# Fitting a nanobody to an Icd-like protein

How do you cover a greasy patch when charged groups sit right beside it? That is the problem posed by this site on the host cell division inhibitor Icd-like protein from Gammaproteobacteria. Its phenylalanine, leucine and tryptophan invite burial, while the neighboring lysine, glutamate and arginines need water or polar partners.

The target sequence: MYNWRLSTAVKLAQENFLSGIQIAFDRRTSRPYYIQFSTRCGDTAQLVTAHTQKEKRKIRDFSTRGAALRFLNSRFPGHDTLLSTDVKVVN

The starting binder, a 117-residue nanobody: QVQLQESGGGLVQAGGSLRLSCAASGSSISGMYVGWYRQAPGKQRELVAVILGGVTRYADSVKGRFTISRDNAKNTVYLQMDSLRPEDTAVYYCNALDLGPSNEEYWGQGTQVTVSS

The two are predicted to dock like this:
């Protein structure tokens, strides 16, 4: 599982290297929704916050599924066919 | 850190060919997303070609004329430019993006390509 900043994910979506974008759920956190990506090569990544120091990048999380969806629609316009809303991940 | 150095630019007549090289130092770029971008005077920088693994993608304006390739042993990415046109005149930039743990992006300084009619 890689950690990508938004700019990386947007670039790969625009260049047609993604096979899916997914809202995932981790019930063990206070902000349980986060975003995952799948590449056409079978690799997976999760969205992290932007920071120049990679050690300070955190999983970009959301309090509600609706907030995650609004974020995806705003940042990935024209890529609706990549979006999936049904994955639940319990760790 | 990765440092990128473009070379192979120059003046060429329309219909001619050039091969650009993007040599990397510091770390391997073999697993990275590597692209060629170009910027003509007064225009926005635009994508020309990209390679990730064995997959390539081209801008419509260069498809069939330009070929991106990678030589991992030399840590170098090439852009073969054939059937050059005056509208291909621009500064060409190499770009590498580490999709792994660093998630860092690197740019070269650029190389000038000038196509005369």
């Amino acid at each position: 599982m890689y950690n990508w900043r938004l700019s990386t994910a947007v670039k790969l979506a625009q260049e047609n290297f993604l096979s899916g974008i997914q809202i995932a759920f981790d019930r063990r956190t206070s902000r349980p929704y986060y975003i995952q990506f799948s590449t056409r090569c079978g690799d997976t990544a999760q969205l992290v916050t932007a920071h120049t120091q990679k050690e300070k990048r955190k999983i970009r999380d959301f309090s509600t599924r609706g907030a995650a969806l609004r974020f995806l629609n705003s940042r990935f316009p024209g890529h609706d066919t990549l979006l999936s809303t049904d994955v639940k991940v319990v760790n | 850190q990765v440092q990128l150095q473009e070379s192979g630019g120059g003046l060429v007549q329309a219909g001619g060919s050039l091969r650009l090289s993007c040599a990397a130092s510091g770390s391997s770029i073999s697993g990275m997303y590597v692209g060629w971008y170009r910027q003509a005077p007064g225009k926005q920088r635009e994508l020309v070609a990209v390679i990730l693994g064995g997959v390539t993608r081209y801008a419509d304006s260069v498809k069939g004329r330009f070929t991106i390739s990678r030589d991992n042993a030399k840590n170098t990415v090439y852009l073969q430019m054939d059937s050059l046109r005056p509208e291909d005149t621009a500064v060409y930039y190499c770009n590498a993006l580490d999709l792994g743990p660093s998630n860092e992006e690197y740019w070269g300084q650029g190389t000038q390509v000038t196509v005369s009619s």

Numbering runs sequentially along each chain rather than by an antibody scheme. All structures and outcomes here are computed predictions, untested by experiment.

The nanobody's binding loops divide the site between them. CDR1 and CDR2 gather around target Phe17, while CDR3 runs past target Trp4, Arg5, Thr8 and Lys11. In each round, a script makes one swap in the best design so far, the incumbent.

## Round 1: Leu97 to Tyr

Leu97, in CDR3, rests against target Thr8. Judged against the incumbent, tyrosine here confers diminished predicted binding. The variant has no reliable placement on the target, perhaps because the ring is too bulky. Leucine stays.

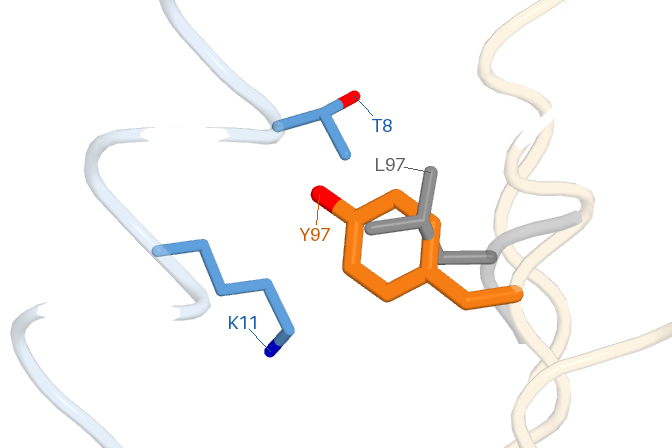
Leu97 to Tyr beside target Thr8 and Lys11, with the old side chain gray, the new one orange and target residues blue. Here and below, any dashes link polar atoms that lie close in one sampled model; only those that persist from model to model count as bonds in the text.

## Round 2: Val55 to Ile

Val55, in CDR2, touches target Phe17. Consider isoleucine, which tends to improve modelled binding. It keeps that contact and also reaches target Arg40 and Cys41, so its extra carbon probably fills spare room. Elsewhere, binder Glu104 gains a salt bridge to target Arg5. This variant becomes the incumbent.

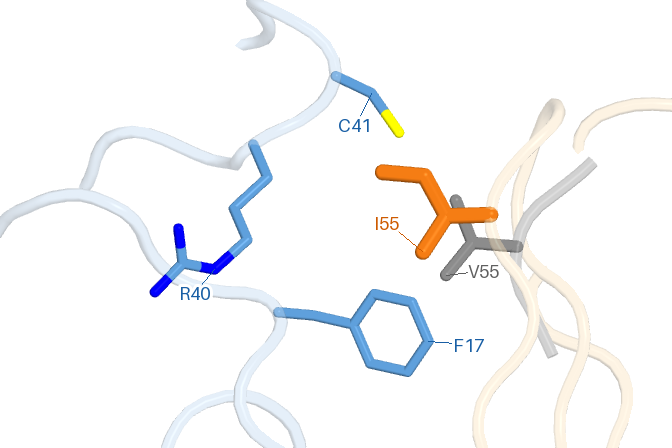
Val55 to Ile, with target Phe17, Arg40 and Cys41.

## Round 3: Glu104 to Trp

Glu104, in CDR3, forms salt bridges with target Arg5 and Arg57. So here's the deal with the tryptophan variant: it is predicted to bind far worse. No dependable complex emerges, plausibly because a large neutral ring cannot balance the arginines' charge. Glutamate stays.

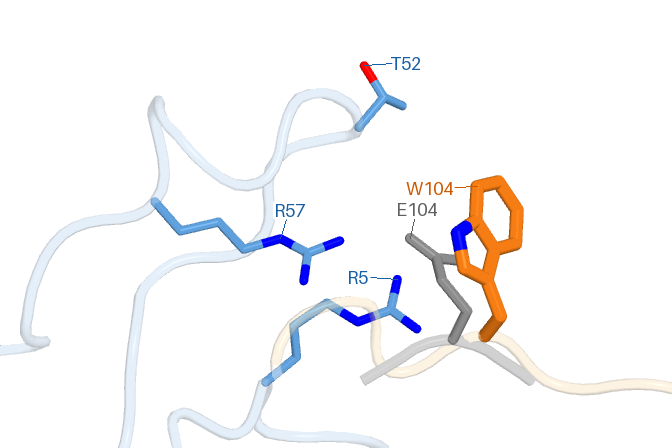
Glu104 to Trp, with target Arg5, Thr52 and Arg57.

## Round 4: Gly100 to Ala

Gly100, in CDR3, only grazes target Tyr2. The predicted affinity with alanine trails the incumbent's by a wide margin, and the swap is dropped. The binding geometry is uncertain, and so faint a contact doesn't explain the loss. The loop may need glycine's backbone freedom.

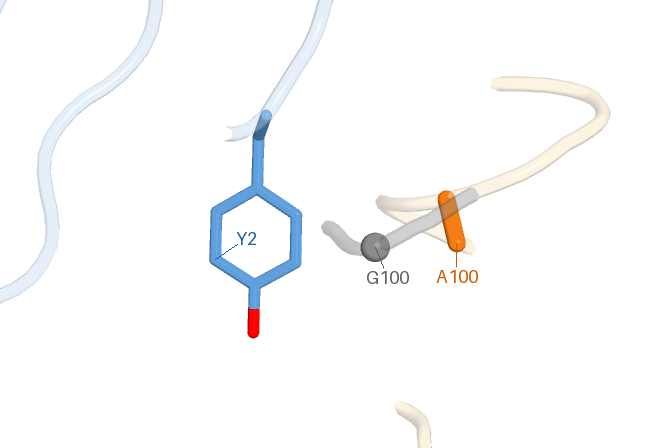
Gly100 to Ala, with target Tyr2.

## Round 5: Asn103 to Arg

Asn103, in CDR3, nestles against target Trp4 and Thr8. It hydrogen-bonds to Thr8 and to both the backbone and side chain of target Arg5. In simulations, the arginine variant is predicted to bind far less favorably than the incumbent. It finds no convincing position, and a long, positive side chain probably fits poorly beside Arg5. Asparagine stays.

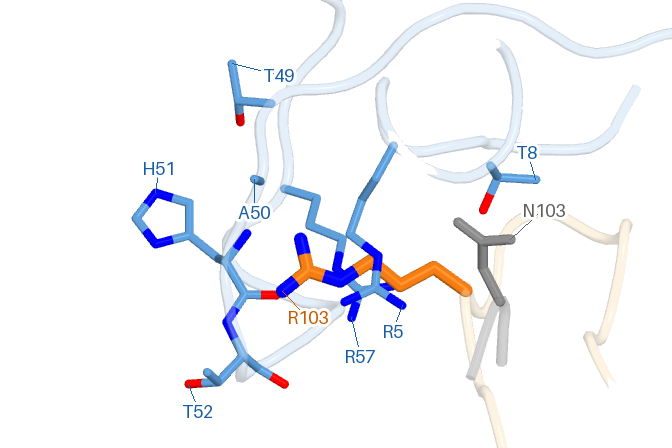
Asn103 to Arg, overlaid on the incumbent's pose, with target residues including Arg5, Thr8 and Arg57.

## Round 6: Asn95 to His

Asn95, in CDR3, hydrogen-bonds to target Lys11. The histidine variant's computed grip is far looser than before, so it is discarded. Its contacts cannot be trusted, but a rigid ring may be unable to meet the lysine as the small amide does.

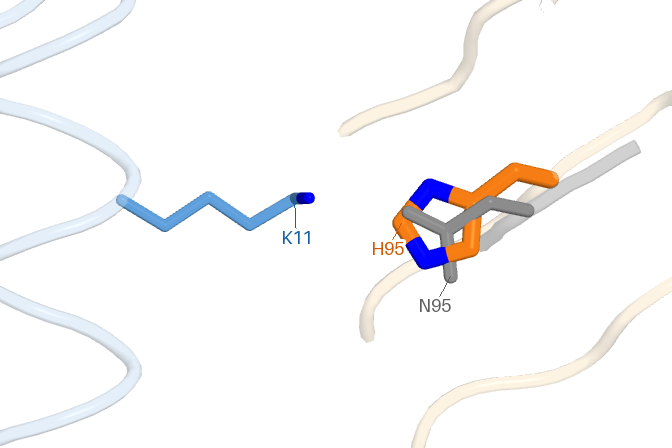
Asn95 to His, with target Lys11.

## Round 7: Tyr33 to Arg

Tyr33, in CDR1, lies across target Lys11, Leu12, Glu15 and Phe17, and hydrogen-bonds to Glu15. Judged against the incumbent, arginine confers essentially no change in predicted binding.

Arginine forms a salt bridge with Glu15, but leaves Leu12 and Phe17 and brings positive charge close to Lys11. Binder Tyr37, Asn95 and Glu104 also lose their polar links to target Glu15, Lys11 and Arg5, respectively. Gains and losses seem to cancel, and the incumbent stands.

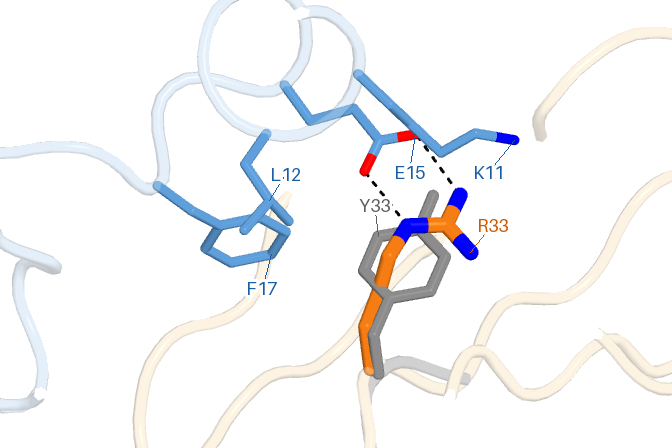
Tyr33 to Arg, with target Lys11, Leu12, Glu15 and Phe17.

## Round 8: Asn103 to Gln

This swap lengthens the amide side chain that meets target Trp4, Arg5 and Thr8. Glutamine tends to worsen modelled binding. It bonds to Thr8 and the backbone of target Asn3 and Arg5, but no longer hydrogen-bonds to the Arg5 side chain. Binder Tyr33 and Tyr37 lose hydrogen bonds to target Glu15, as does binder Ser102 to target Arg57. The added length may shift the whole nanobody. Asparagine stays.

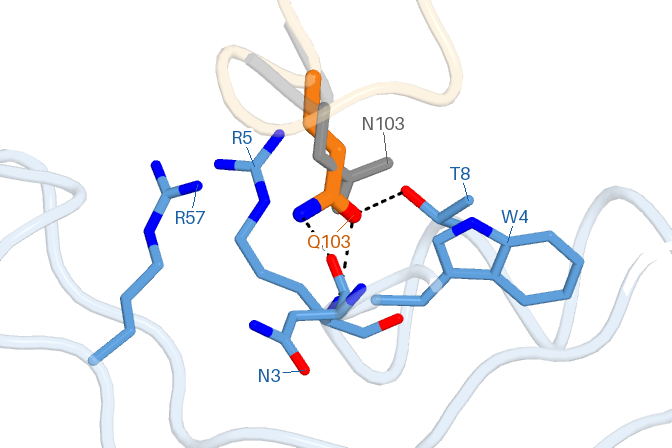
Asn103 to Gln, with target Asn3, Trp4, Arg5, Thr8 and Arg57.

## Round 9: Asn103 to His

Here a polar ring replaces the amide bonded to target Arg5 and Thr8. Here's the deal with this variant: it is expected to bind far worse, and it is set aside. Its placement is unresolved, possibly because the ring holds its bonding atoms at unsuitable angles.

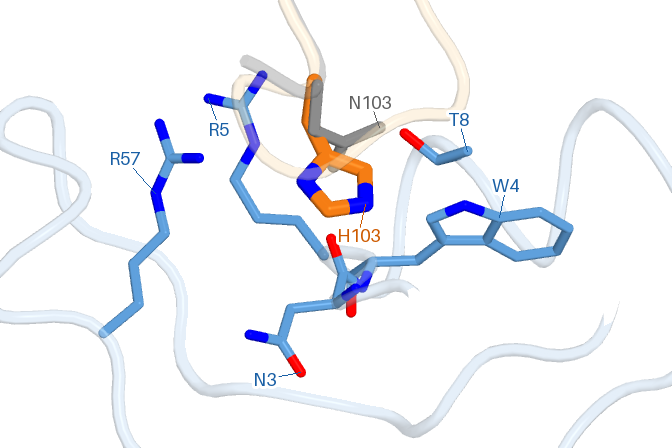
Asn103 to His, overlaid on the incumbent's pose, near target Trp4, Arg5 and Thr8.

## Round 10: Leu97 to Ser

In the incumbent, Leu97 just brushes target Thr8 and Lys11. The computed affinity with serine falls far short of the incumbent's, and no clear binding mode appears. Such light contacts don't account for this, though leucine may help support CDR3's shape. It stays.

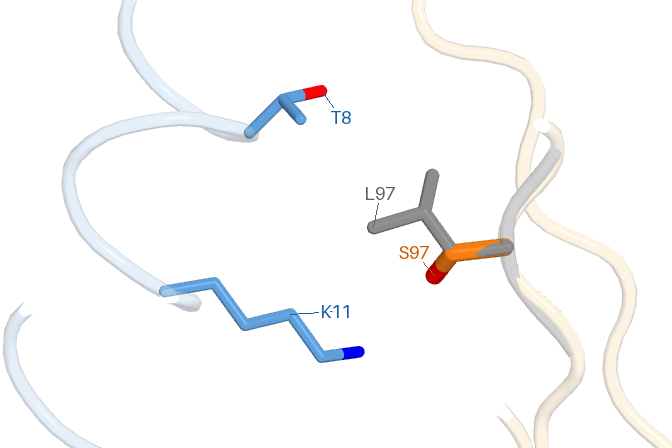
Leu97 to Ser, overlaid on the incumbent's pose, with target Thr8 and Lys11.

## Round 11: Asn103 to Glu

This swap puts an acid where the amide bonds to target Arg5 and Thr8. In simulations, the variant's predicted binding is far less favorable, with no trustworthy arrangement. Glutamate is longer and its side chain cannot donate a hydrogen bond, which probably outweighs any attraction to arginine. The incumbent holds.

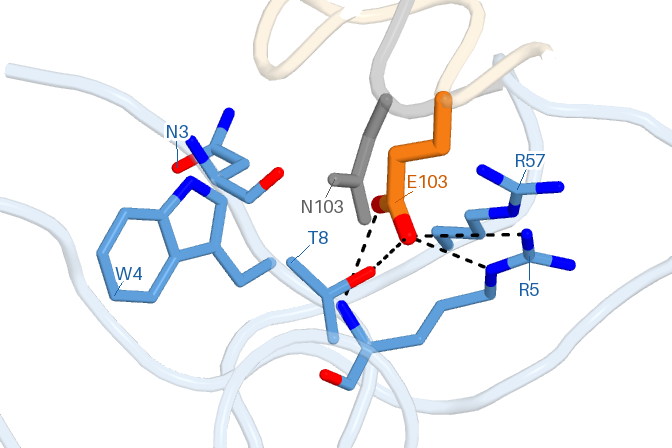
Asn103 to Glu, with target Asn3, Trp4, Arg5, Thr8 and Arg57.

## Round 12: Leu97 to Asn

Leu97, lightly touching target Thr8 and Lys11, gives way to a polar residue of similar size. The variant's predicted grip is much looser than before, and its position is unsettled. Size alone apparently cannot replace leucine's hydrophobic character, so the swap is dropped.

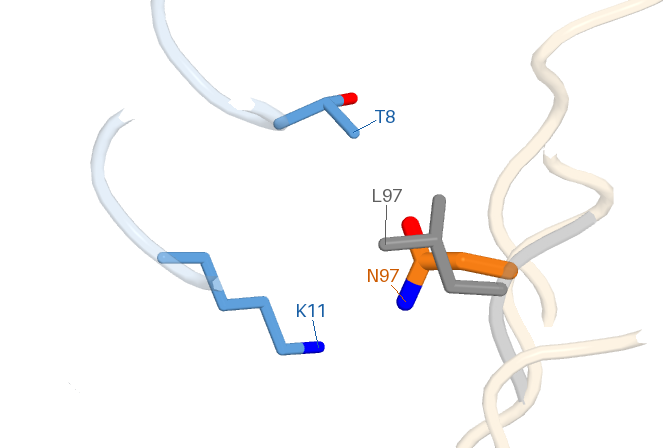
Leu97 to Asn, with target Thr8 and Lys11.

## Round 13: Asn103 to Phe

An aromatic ring now takes asparagine's place against target Trp4 and Thr8. Judged against the incumbent, it confers greatly diminished predicted binding, without a credible complex. Extra bulk and the loss of side-chain hydrogen bonds are the likely causes. Asparagine stays.

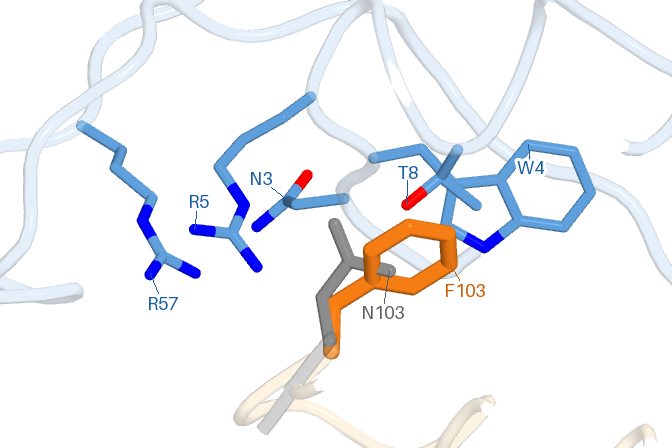
Asn103 to Phe, overlaid on the incumbent's pose, near target Trp4, Arg5 and Thr8.

## Round 14: Ser102 to Asn

Ser102, in CDR3, hydrogen-bonds through its backbone to target Arg57. Consider asparagine, which tends to worsen computed binding. It keeps that bond and adds one to target Lys54, while binder Pro101 settles against target Tyr2. These contacts don't explain the decline. Serine stays.

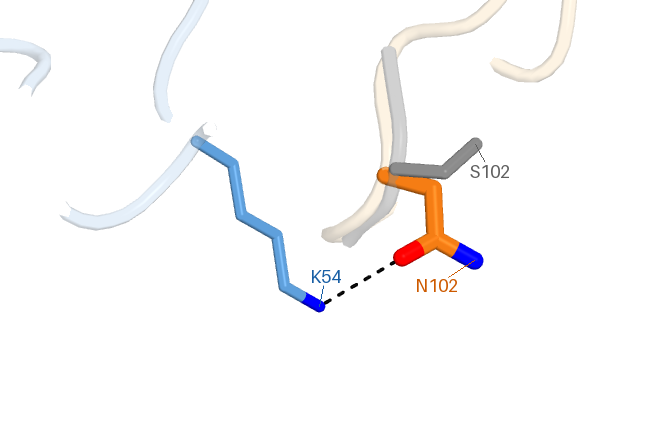
Ser102 to Asn, with target Lys54.

## Round 15: Tyr33 to Pro

Tyr33 still spans target Lys11, Leu12, Glu15 and Phe17. So here's the deal with the proline variant: it is predicted to bind better, and it becomes the incumbent.

Proline touches only the hydrophobic pair, Leu12 and Phe17. Binder Val50 now meets target Glu15, binder Leu97 presses on target Lys11, and binder Pro101's backbone bonds to target Arg57. In exchange, binder Leu47 leaves Glu15, and the target's Arg5 side chain loses its links to binder Asn103 and Glu104. The compact ring may let neighbors settle closer while keeping the nonpolar contacts that arginine gives up.

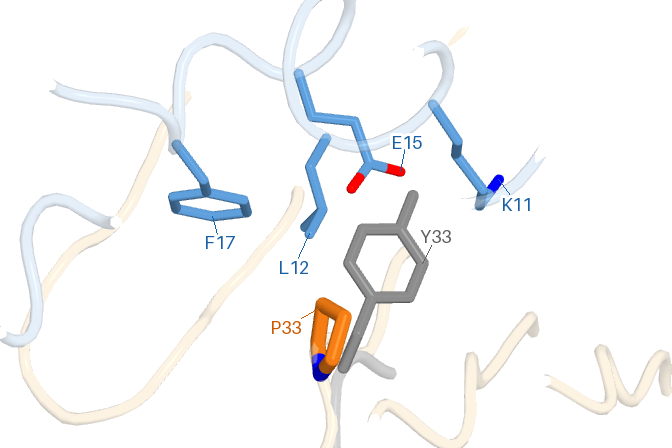
Tyr33 to Pro, with target Lys11, Leu12, Glu15 and Phe17.

## Round 16: Leu97 to Glu

Leu97 now sits against both target Thr8 and Lys11. The modelled affinity with glutamate trails far behind the incumbent's, and the variant cannot be placed reliably. Despite the nearby lysine, this position seems to need a nonpolar side chain. Leucine stays.

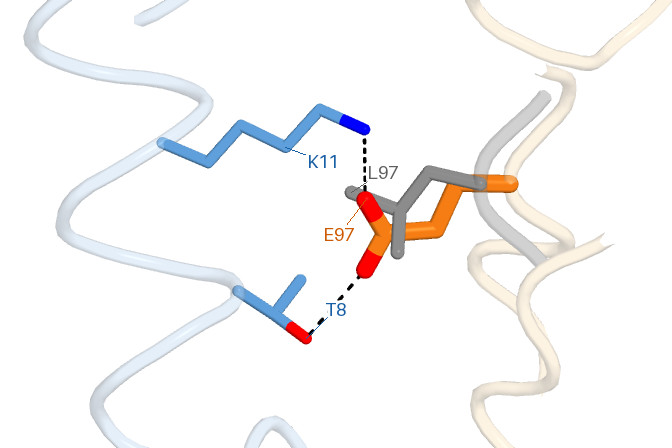
Leu97 to Glu, with target Thr8 and Lys11.

## Round 17: Arg57 to Asn

The binder's own Arg57, in CDR2, leans on target Asn16 and Phe17. In simulations, the asparagine variant is predicted to bind more favorably than the incumbent, and it is kept. The amide hydrogen-bonds to target Arg40 and to the backbone of target Glu15 and Asn16. Those bonds probably help, as may removing a positive charge near Arg40.

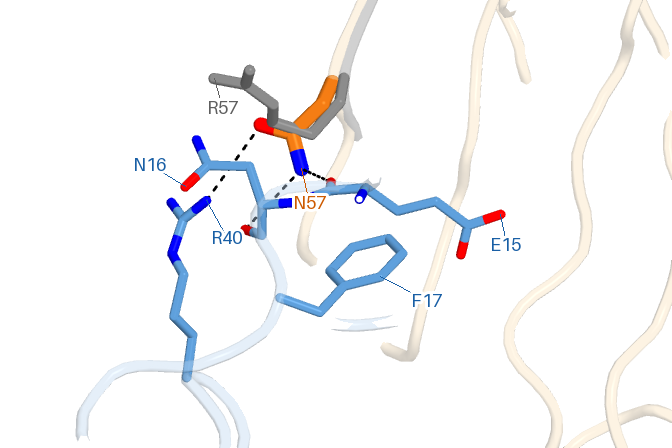
Binder Arg57 to Asn, with target Glu15, Asn16, Phe17 and Arg40.

## Tyr33 to Pro, Val55 to Ile and Arg57 to Asn together

The best design carries these three swaps. It is predicted to bind far better than the start, and its interface is modelled with confidence.

Its sequence: QVQLQESGGGLVQAGGSLRLSCAASGSSISGMPVGWYRQAPGKQRELVAVILGGITNYADSVKGRFTISRDNAKNTVYLQMDSLRPEDTAVYYCNALDLGPSNEEYWGQGTQVTVSS

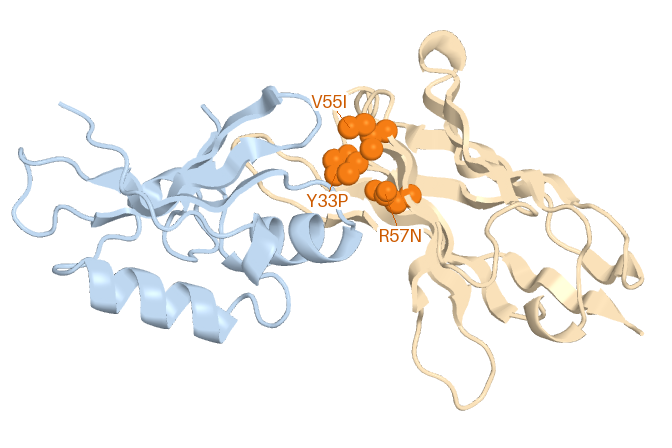
The final complex, with the target pale blue, the binder pale orange and the changed side chains as orange spheres.

## What this target wants

Around target Phe17, the predictions favor compact nonpolar side chains: binder Pro33, Val50, Leu52 and Ile55. At the edge of that patch, they prefer the short amide of binder Asn57 to arginine. Target Lys11 takes polar partners in binder Tyr37, Asn95 and Glu105, although only Asn95 is tested here, and histidine replaces it poorly.

In CDR3, where Leu99's backbone bonds to target Trp4, the predictions favor the original residue at every position tried. That means a medium-sized hydrophobe at 97, glycine at 100, serine at 102, a short amide at 103 and glutamate over tryptophan at 104. They argue against polar residues or tyrosine at 97 and against extra bulk at these loop positions, even when it brings a new hydrogen bond.